# Fitting a nanobody to a CopY family regulator

The most distinctive residue at this site is the target's very first, a methionine whose backbone hydrogen-bonds to the nanobody's third binding loop, CDR3. The target is a CopY family transcriptional regulator from Bacillota. All structures and outcomes here are computed, with no experiment behind them.

Target sequence: MKRLPDAEFEIMKAVWKSQPPVSTNEIIAMLDSDKHWKPQTVLTLLVRLIERDFLTSEKVGRERTYTPLITEEMYLQSETEQFLGKHYNNSLVGLVNTLYKGGDISDEDIDDLKDWLSKRE

Starting nanobody: QVQLVESGGGLVQAGGSLRLSCTASGRNFIPAGMAWFRQAPGKERDRVSAINYEGTYIWYHDSVKGRFTISRDNAKNTVYLQMNSLKPEDTAVYYCAALVLDPGGGGEFHKYWGQGTQVTVSS

In silico complex, binder last:
């Protein structure tokens, strides 16, 4: 499966930052208010995430709660691998160079990377 | 490719117990989420229970809560469903499913199904 559409990813971020199982209302409360989330839209996206097996749900009385089946760490591993493959032909050096040229890598970041590399030998 | 193989099904009297197992095999894979589904004759396939890789996210359908317990052994890539206090309405083919982080798919998630194991609960 390809990476999640942005709206579905925002739902998953809310779920991962909560204490699952979480209710629909709790999810809505955690979502970015700047995006003007409609409750019906949130419910539709939750159904899609269940169909993808990223979430499961339980109805307790009148309330439905949601539990994730994957961690944010595993999702980000998947997305990072797909991004690197698609845009950098699996070149880590290519990605680092882009970040360096963009000014997103500090001298401290470079020193940390050097230290990390030296420990692998 | 990943293969899922279920075992532990059979015939049992009401009130009895069964333990289902499902083992995932393949190359360079992580079974991130695993689940049990069941399908009774003439009905749609329903999710029964689910568990994430770490065992920190666990879910049960209301109809089995308190009677069924899901667990996993990551060293064996195996998920279990302990089914206690079985009822005739639990009769179904039980399917194992896995959401797998698959290196062969370029880091994508892939969904795999087992072939199912029959559970029959007599009254």
């Amino acid at each position: 499966m390809k990476r999640l559409p942005d709206a579905e990813f925002e739902i998953m971020k809310a779920v991962w930052k909560s204490q699952p199982p979480v209710s629909t209302n709790e999810i809505i409360a955690m979502l970015d208010s700047d995006k003007h989330w409609k409750p019906q839209t949130v419910l539709t996206l939750l159904v899609r995430l269940i169909e993808r097996d990223f979430l499961t749900s339980e109805k307790v009385g009148r309330e439905r709660t949601y539990t994730p089946l994957i961690t944010e760490e595993m999702y980000l591993q998947s997305e990072t691998e797909q991004f690197l493959g698609k845009h950098y032909n699996n070149s880590l050096v290519g990605l680092v160079n882009t970040l360096y040229k963009g000014g997103d890598i500090s001298d401290e970041d470079i020193d940390d990377l050097k230290d990390w590399l030296s420990k692998r030998e | 490719q990943v293969q899922l193989v279920e075992s532990g099904g059979g015939l049992v009297q009401a009130g009895g117990s069964l333990r289902l197992s499902c083992t995932a095999s393949g190359r360079n894979f992580i079974p991130a989420g695993m689940a049990w589904f069941r399908q009774a004759p003439g009905k749609e396939r329903d999710r029964v229970s689910a568990i994430n890789y770490e065992g920190t996210y666990i879910w049960y359908h209301d109809s089995v809560k308190g009677r069924f317990t899901i667990s996993r052994d990551n060293a064996k890539n195996t998920v279990y469903l302990q089914m206690n206090s079985l009822k005739p309405e639990d009769t179904a083919v039980y399917y194992c499913a896995a959401l797998v982080l698959d290196p062969g798919g370029g880091g994508e998630f892939h969904k795999y199904w087992g072939q199912g194991t029959q559970v029959t609960v007599s009254s």

## Round 1

Do W59Y, G106P, G107A and F109M together raise binding?

Result: They don't; predicted binding drops sharply.

The binder's Trp59, in CDR2, lay along a target strand, while CDR3's Gly107 hydrogen-bonded to a helix and Phe109 sat among the target's Phe54, Ile70, Met74 and Tyr75. The variant has no reliable pose, and no single substitution can be blamed.

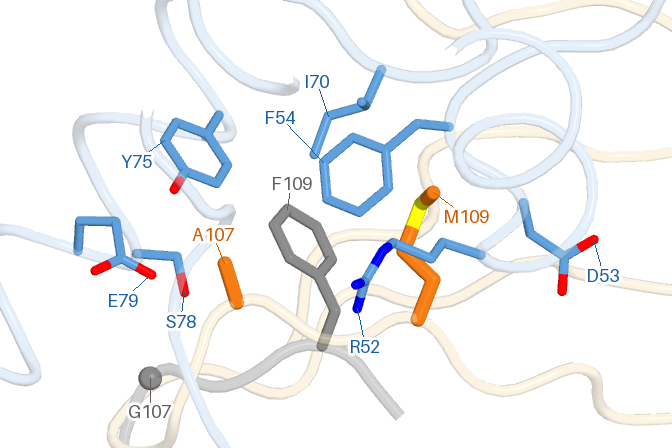
F109M and G107A near target Phe54, Tyr75 and Ser78, with old side chains gray, new ones orange and target residues blue. These views use one predicted model apiece and draw its polar contacts as dashes; some don't hold up in repeat predictions, and the text doesn't count them.

## Round 2

What's the verdict on Y57I, I58L, L101F and F109L?

Result: Unfavourable, with far weaker predicted binding.

The binder gives up two aromatic rings: Phe109, and CDR2's Tyr57, which rested on the target's Pro20, Pro68 and Thr71. Smaller replacements may cover those surfaces poorly, but the complex is too uncertain to tell.

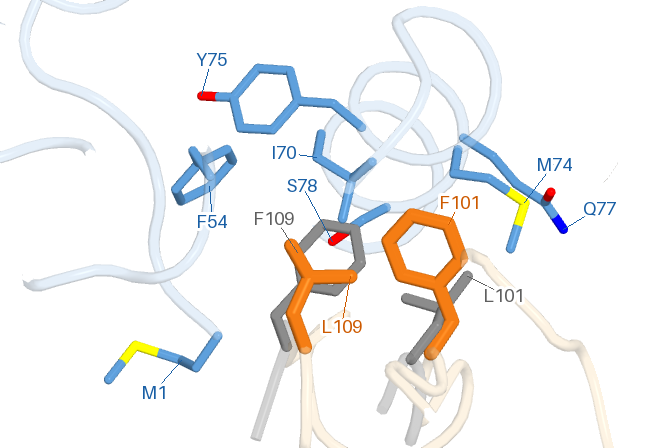
F109L and L101F near target Phe54, Met74 and Gln77.

## Round 3

What happens when the binder carries E108S?

Result: Binding is expected to deteriorate greatly.

CDR3's Glu108 hydrogen-bonded to the backbone of target Met1 and leaned on target Gln82. Serine is probably too short to do the same, and no convincing pose emerges.

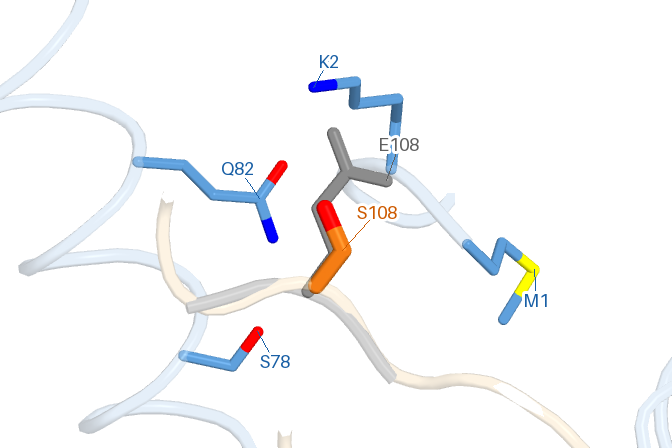
E108S near target Met1, Lys2 and Gln82.

## Round 4

Do Y57Q, V100I, L101W and E108S raise binding?

Result: No; modelled binding falls steeply.

The binder's Tyr57, Leu101 and Glu108 all touched the target, while Val100 had no steady contact. The variant cannot be placed reliably, and E108S alone could account for that. The starting nanobody remains the best design so far.

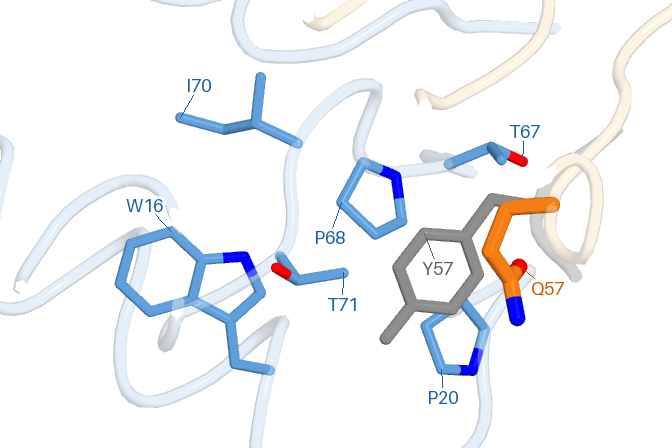
Y57Q near target Pro20, Pro68 and Thr71.

## Round 5

What's the verdict on G33A?

Result: Favourable: predicted binding improves.

CDR1's Gly33 only grazed the target's Leu69. Alanine's methyl group now rests against it, plausibly filling a small hydrophobic gap. Binder Arg47 also gains a hydrogen bond to target Thr56, and binder Glu108 a salt bridge to target Lys2. G33A is carried forward.

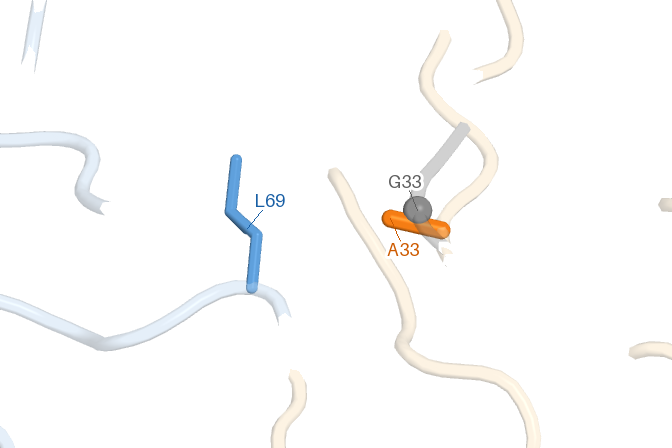
G33A beside target Leu69.

## Round 6

What happens to binding with L101W?

Result: It is predicted to weaken.

In CDR3, tryptophan meets the same target helix residues as leucine: Met74, Gln77 and Ser78. Meanwhile binder Ile30 leaves target Met74, and binder Glu108 loses its hydrogen bond to target Met1. The larger ring may displace its neighbours.

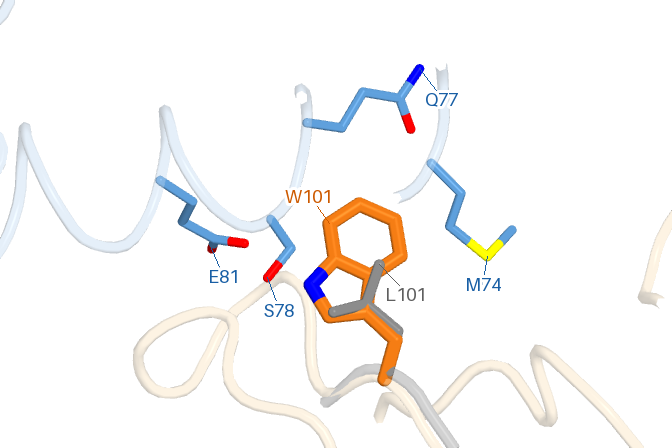
L101W near target Met74, Gln77 and Ser78.

## Round 7

Does F109L alone raise binding?

Result: It doesn't; computed binding is much lower.

The binder's Phe109 nestled among the target's Phe54, Ile70, Met74, Tyr75 and Ser78. Leucine is hydrophobic but smaller, and may underfill that space in this design. No dependable pose remains to check.

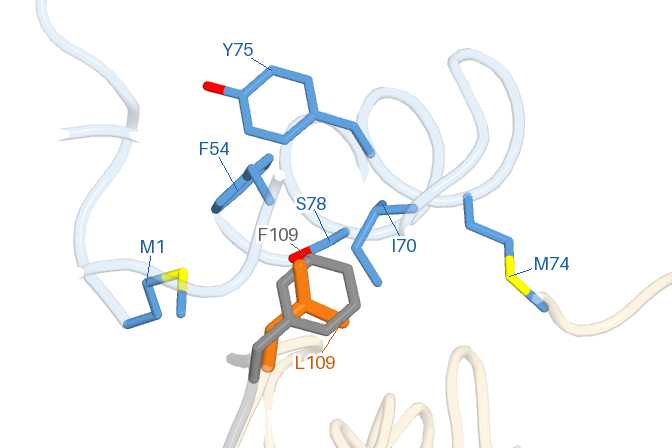
F109L near target Phe54, Ile70 and Tyr75.

## Round 8

What's the verdict on E108S, now alongside G33A?

Result: Unfavourable, with much weaker modelled binding.

Glutamate offered a hydrogen bond to target Met1 and a salt bridge to target Lys2. Serine makes neither and merely brushes the surface, suggesting that this position needs reach and perhaps negative charge.

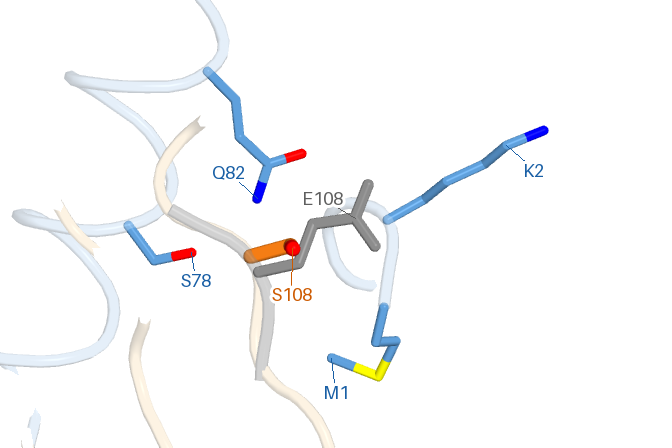
E108S beside target Met1, Lys2 and Ser78.

## Round 9

What happens when the binder carries G106A?

Result: Binding is expected to deteriorate.

Both glycine and alanine at this CDR3 position only skim the target's Gln82, so direct contacts explain little. Farther off, binder Tyr57 and Trp59 lose target Thr71 and Thr67, respectively. Restricting the loop's backbone may shift how the nanobody sits.

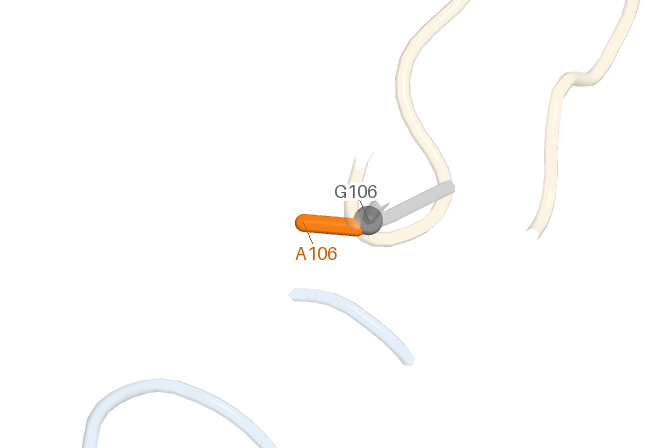
G106A, with no target residue close enough to draw.

## Round 10

Does G107D raise binding?

Result: No; it lowers predicted binding drastically.

The backbone of binder Gly107 hydrogen-bonded to the target's Ser78 and Gln82. Aspartate could crowd that close approach or repel target Glu81, though the variant yields no trustworthy pose.

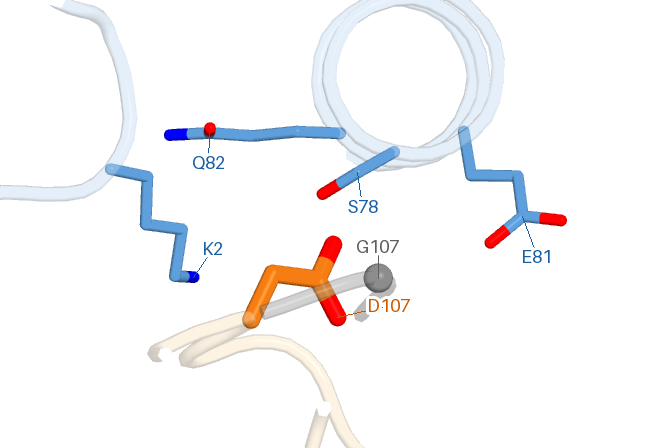
G107D near target Ser78, Glu81 and Gln82.

## Round 11

What's the verdict on P103R?

Result: Favourable, with stronger predicted binding.

CDR3's Pro103 hardly reached the target's Glu81. Long, positively charged arginine forms a salt bridge with it, apparently outweighing binder Leu101's lost contacts with target Met74 and Gln77. P103R joins G33A in the best design so far.

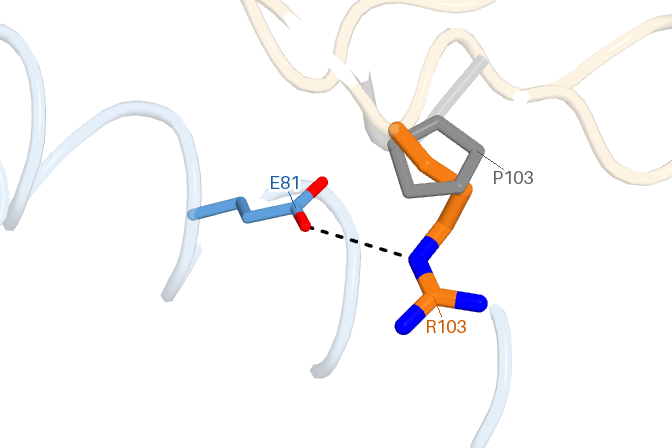
P103R beside target Glu81.

## Round 12

What happens to binding with A35M, Y53A, F109L and H110D?

Result: It is predicted to improve.

In CDR1, Met35 reaches target Asp53, where alanine had no steady contact. In CDR2, trimming Tyr53 gives up target Met74. Binder Leu109 keeps only target Phe54 and loses the backbone hydrogen bond to target Met1, but binder Asp110 now bonds to that backbone, where histidine only grazed Met1. Binder Tyr57 also gains a hydrogen bond to target Thr56, while binder Ala33 eases off target Leu69.

F109L alone was harmful, so the other changes probably compensate, though none is isolated. All four are carried forward.

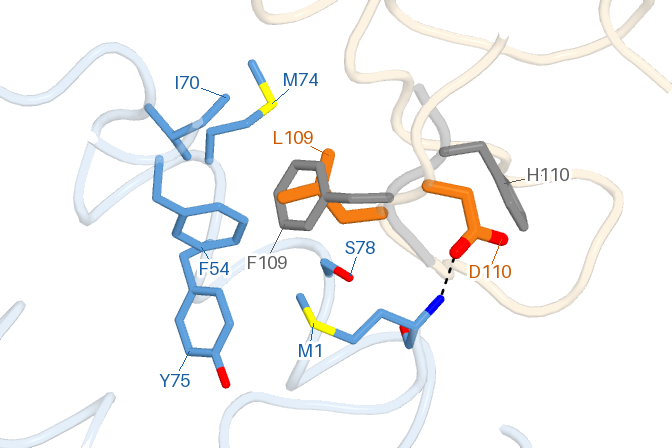
F109L and H110D near target Met1 and Phe54.

## Round 13

Does L101W raise binding in this new setting?

Result: It doesn't; modelled binding drops sharply.

Tryptophan keeps leucine's contacts with target Met74 and Ser78, adds Gln77 and hydrogen-bonds to Glu81. Yet the binder's Leu99 and Arg103 stop packing against target Phe54 and Glu81, and binder Lys111 loses its hydrogen bond to target Glu51. Again, bulk here seems to cost contacts elsewhere.

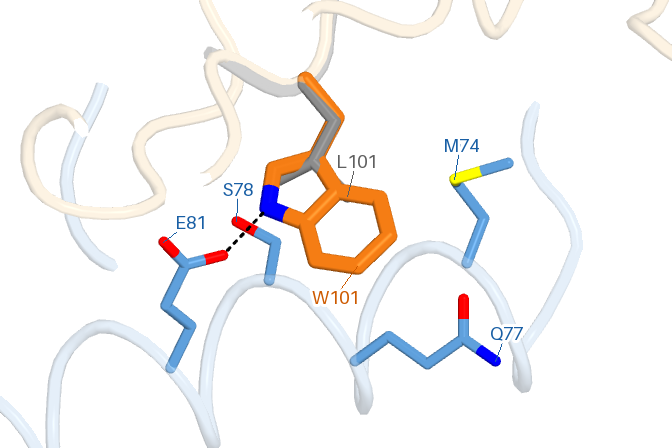
L101W near target Met74, Gln77 and Glu81.

## Round 14

What's the verdict on W59T?

Result: Unfavourable, with weaker predicted binding.

Threonine still touches target Thr56 but loses tryptophan's hydrogen bond to the backbone of target Ser57, probably for lack of reach. Contacts gained elsewhere, with target Leu69 and Tyr75, apparently fail to compensate.

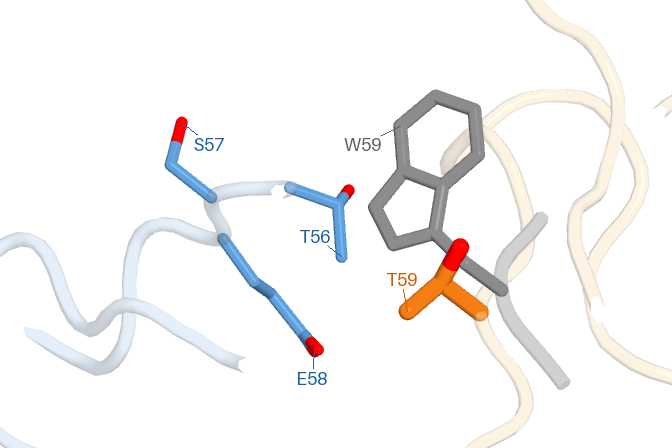
W59T beside target Thr56, Ser57 and Glu58.

## Round 15

What happens when the binder carries A32S, A33I, N52F and R103N?

Result: Binding is expected to deteriorate severely.

Asparagine cannot keep the salt bridge to target Glu81, and serine makes the contact site for target Met74 more polar. Isoleucine and phenylalanine may crowd target Leu69, which their predecessors brushed. Without a credible pose, the cause stays open.

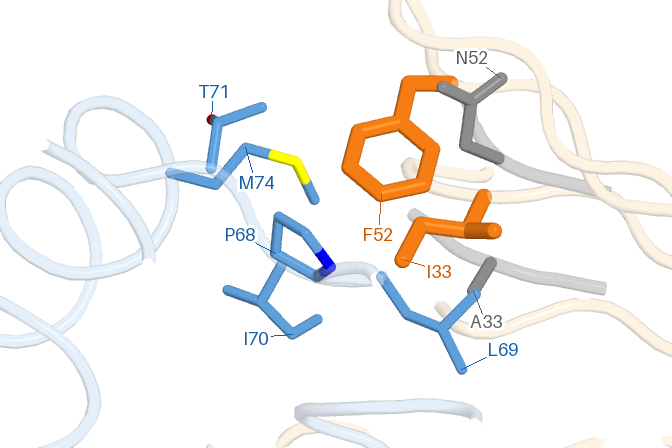
N52F and A33I near target Leu69 and Ile70.

## What this target wants

The best design comes from round 12 and carries G33A, A35M, Y53A, P103R, F109L and H110D. Its interface is confidently modelled, and its predicted binding is far better than the starting nanobody's.

Final sequence: QVQLVESGGGLVQAGGSLRLSCTASGRNFIPAAMMWFRQAPGKERDRVSAINAEGTYIWYHDSVKGRFTISRDNAKNTVYLQMNSLKPEDTAVYYCAALVLDRGGGGELDKYWGQGTQVTVSS

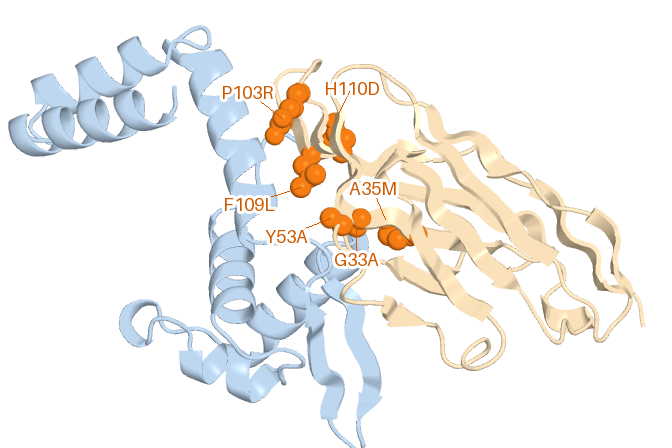
The final complex, with the target pale blue, the binder pale orange and substituted side chains as orange spheres.

The predictions favor a CDR3 with hydrophobic contacts flanked by charged ones. The binder's leucines at 99, 101 and 109 cover the target's Phe54, Ile70 and Met74. Its acidic Glu108 and Asp110 hydrogen-bond to target Met1, while its basic Arg103 and Lys111 pair with target Glu81 and Asp53.

Elsewhere, they favor hydrogen-bonding aromatics at binder positions 57 and 59, along the target's strands, and alanine over glycine at 33. The framework's Arg47 and Lys65 add salt bridges to target Asp53 and Glu58.

In the binder, the predictions argue against tryptophan at 101, serine at 108, threonine at 59 and the tested replacements for Gly106 and Gly107. They favor phenylalanine over leucine at 109 as a lone change; leucine succeeds only in company, so a substitution is best judged with its neighbours.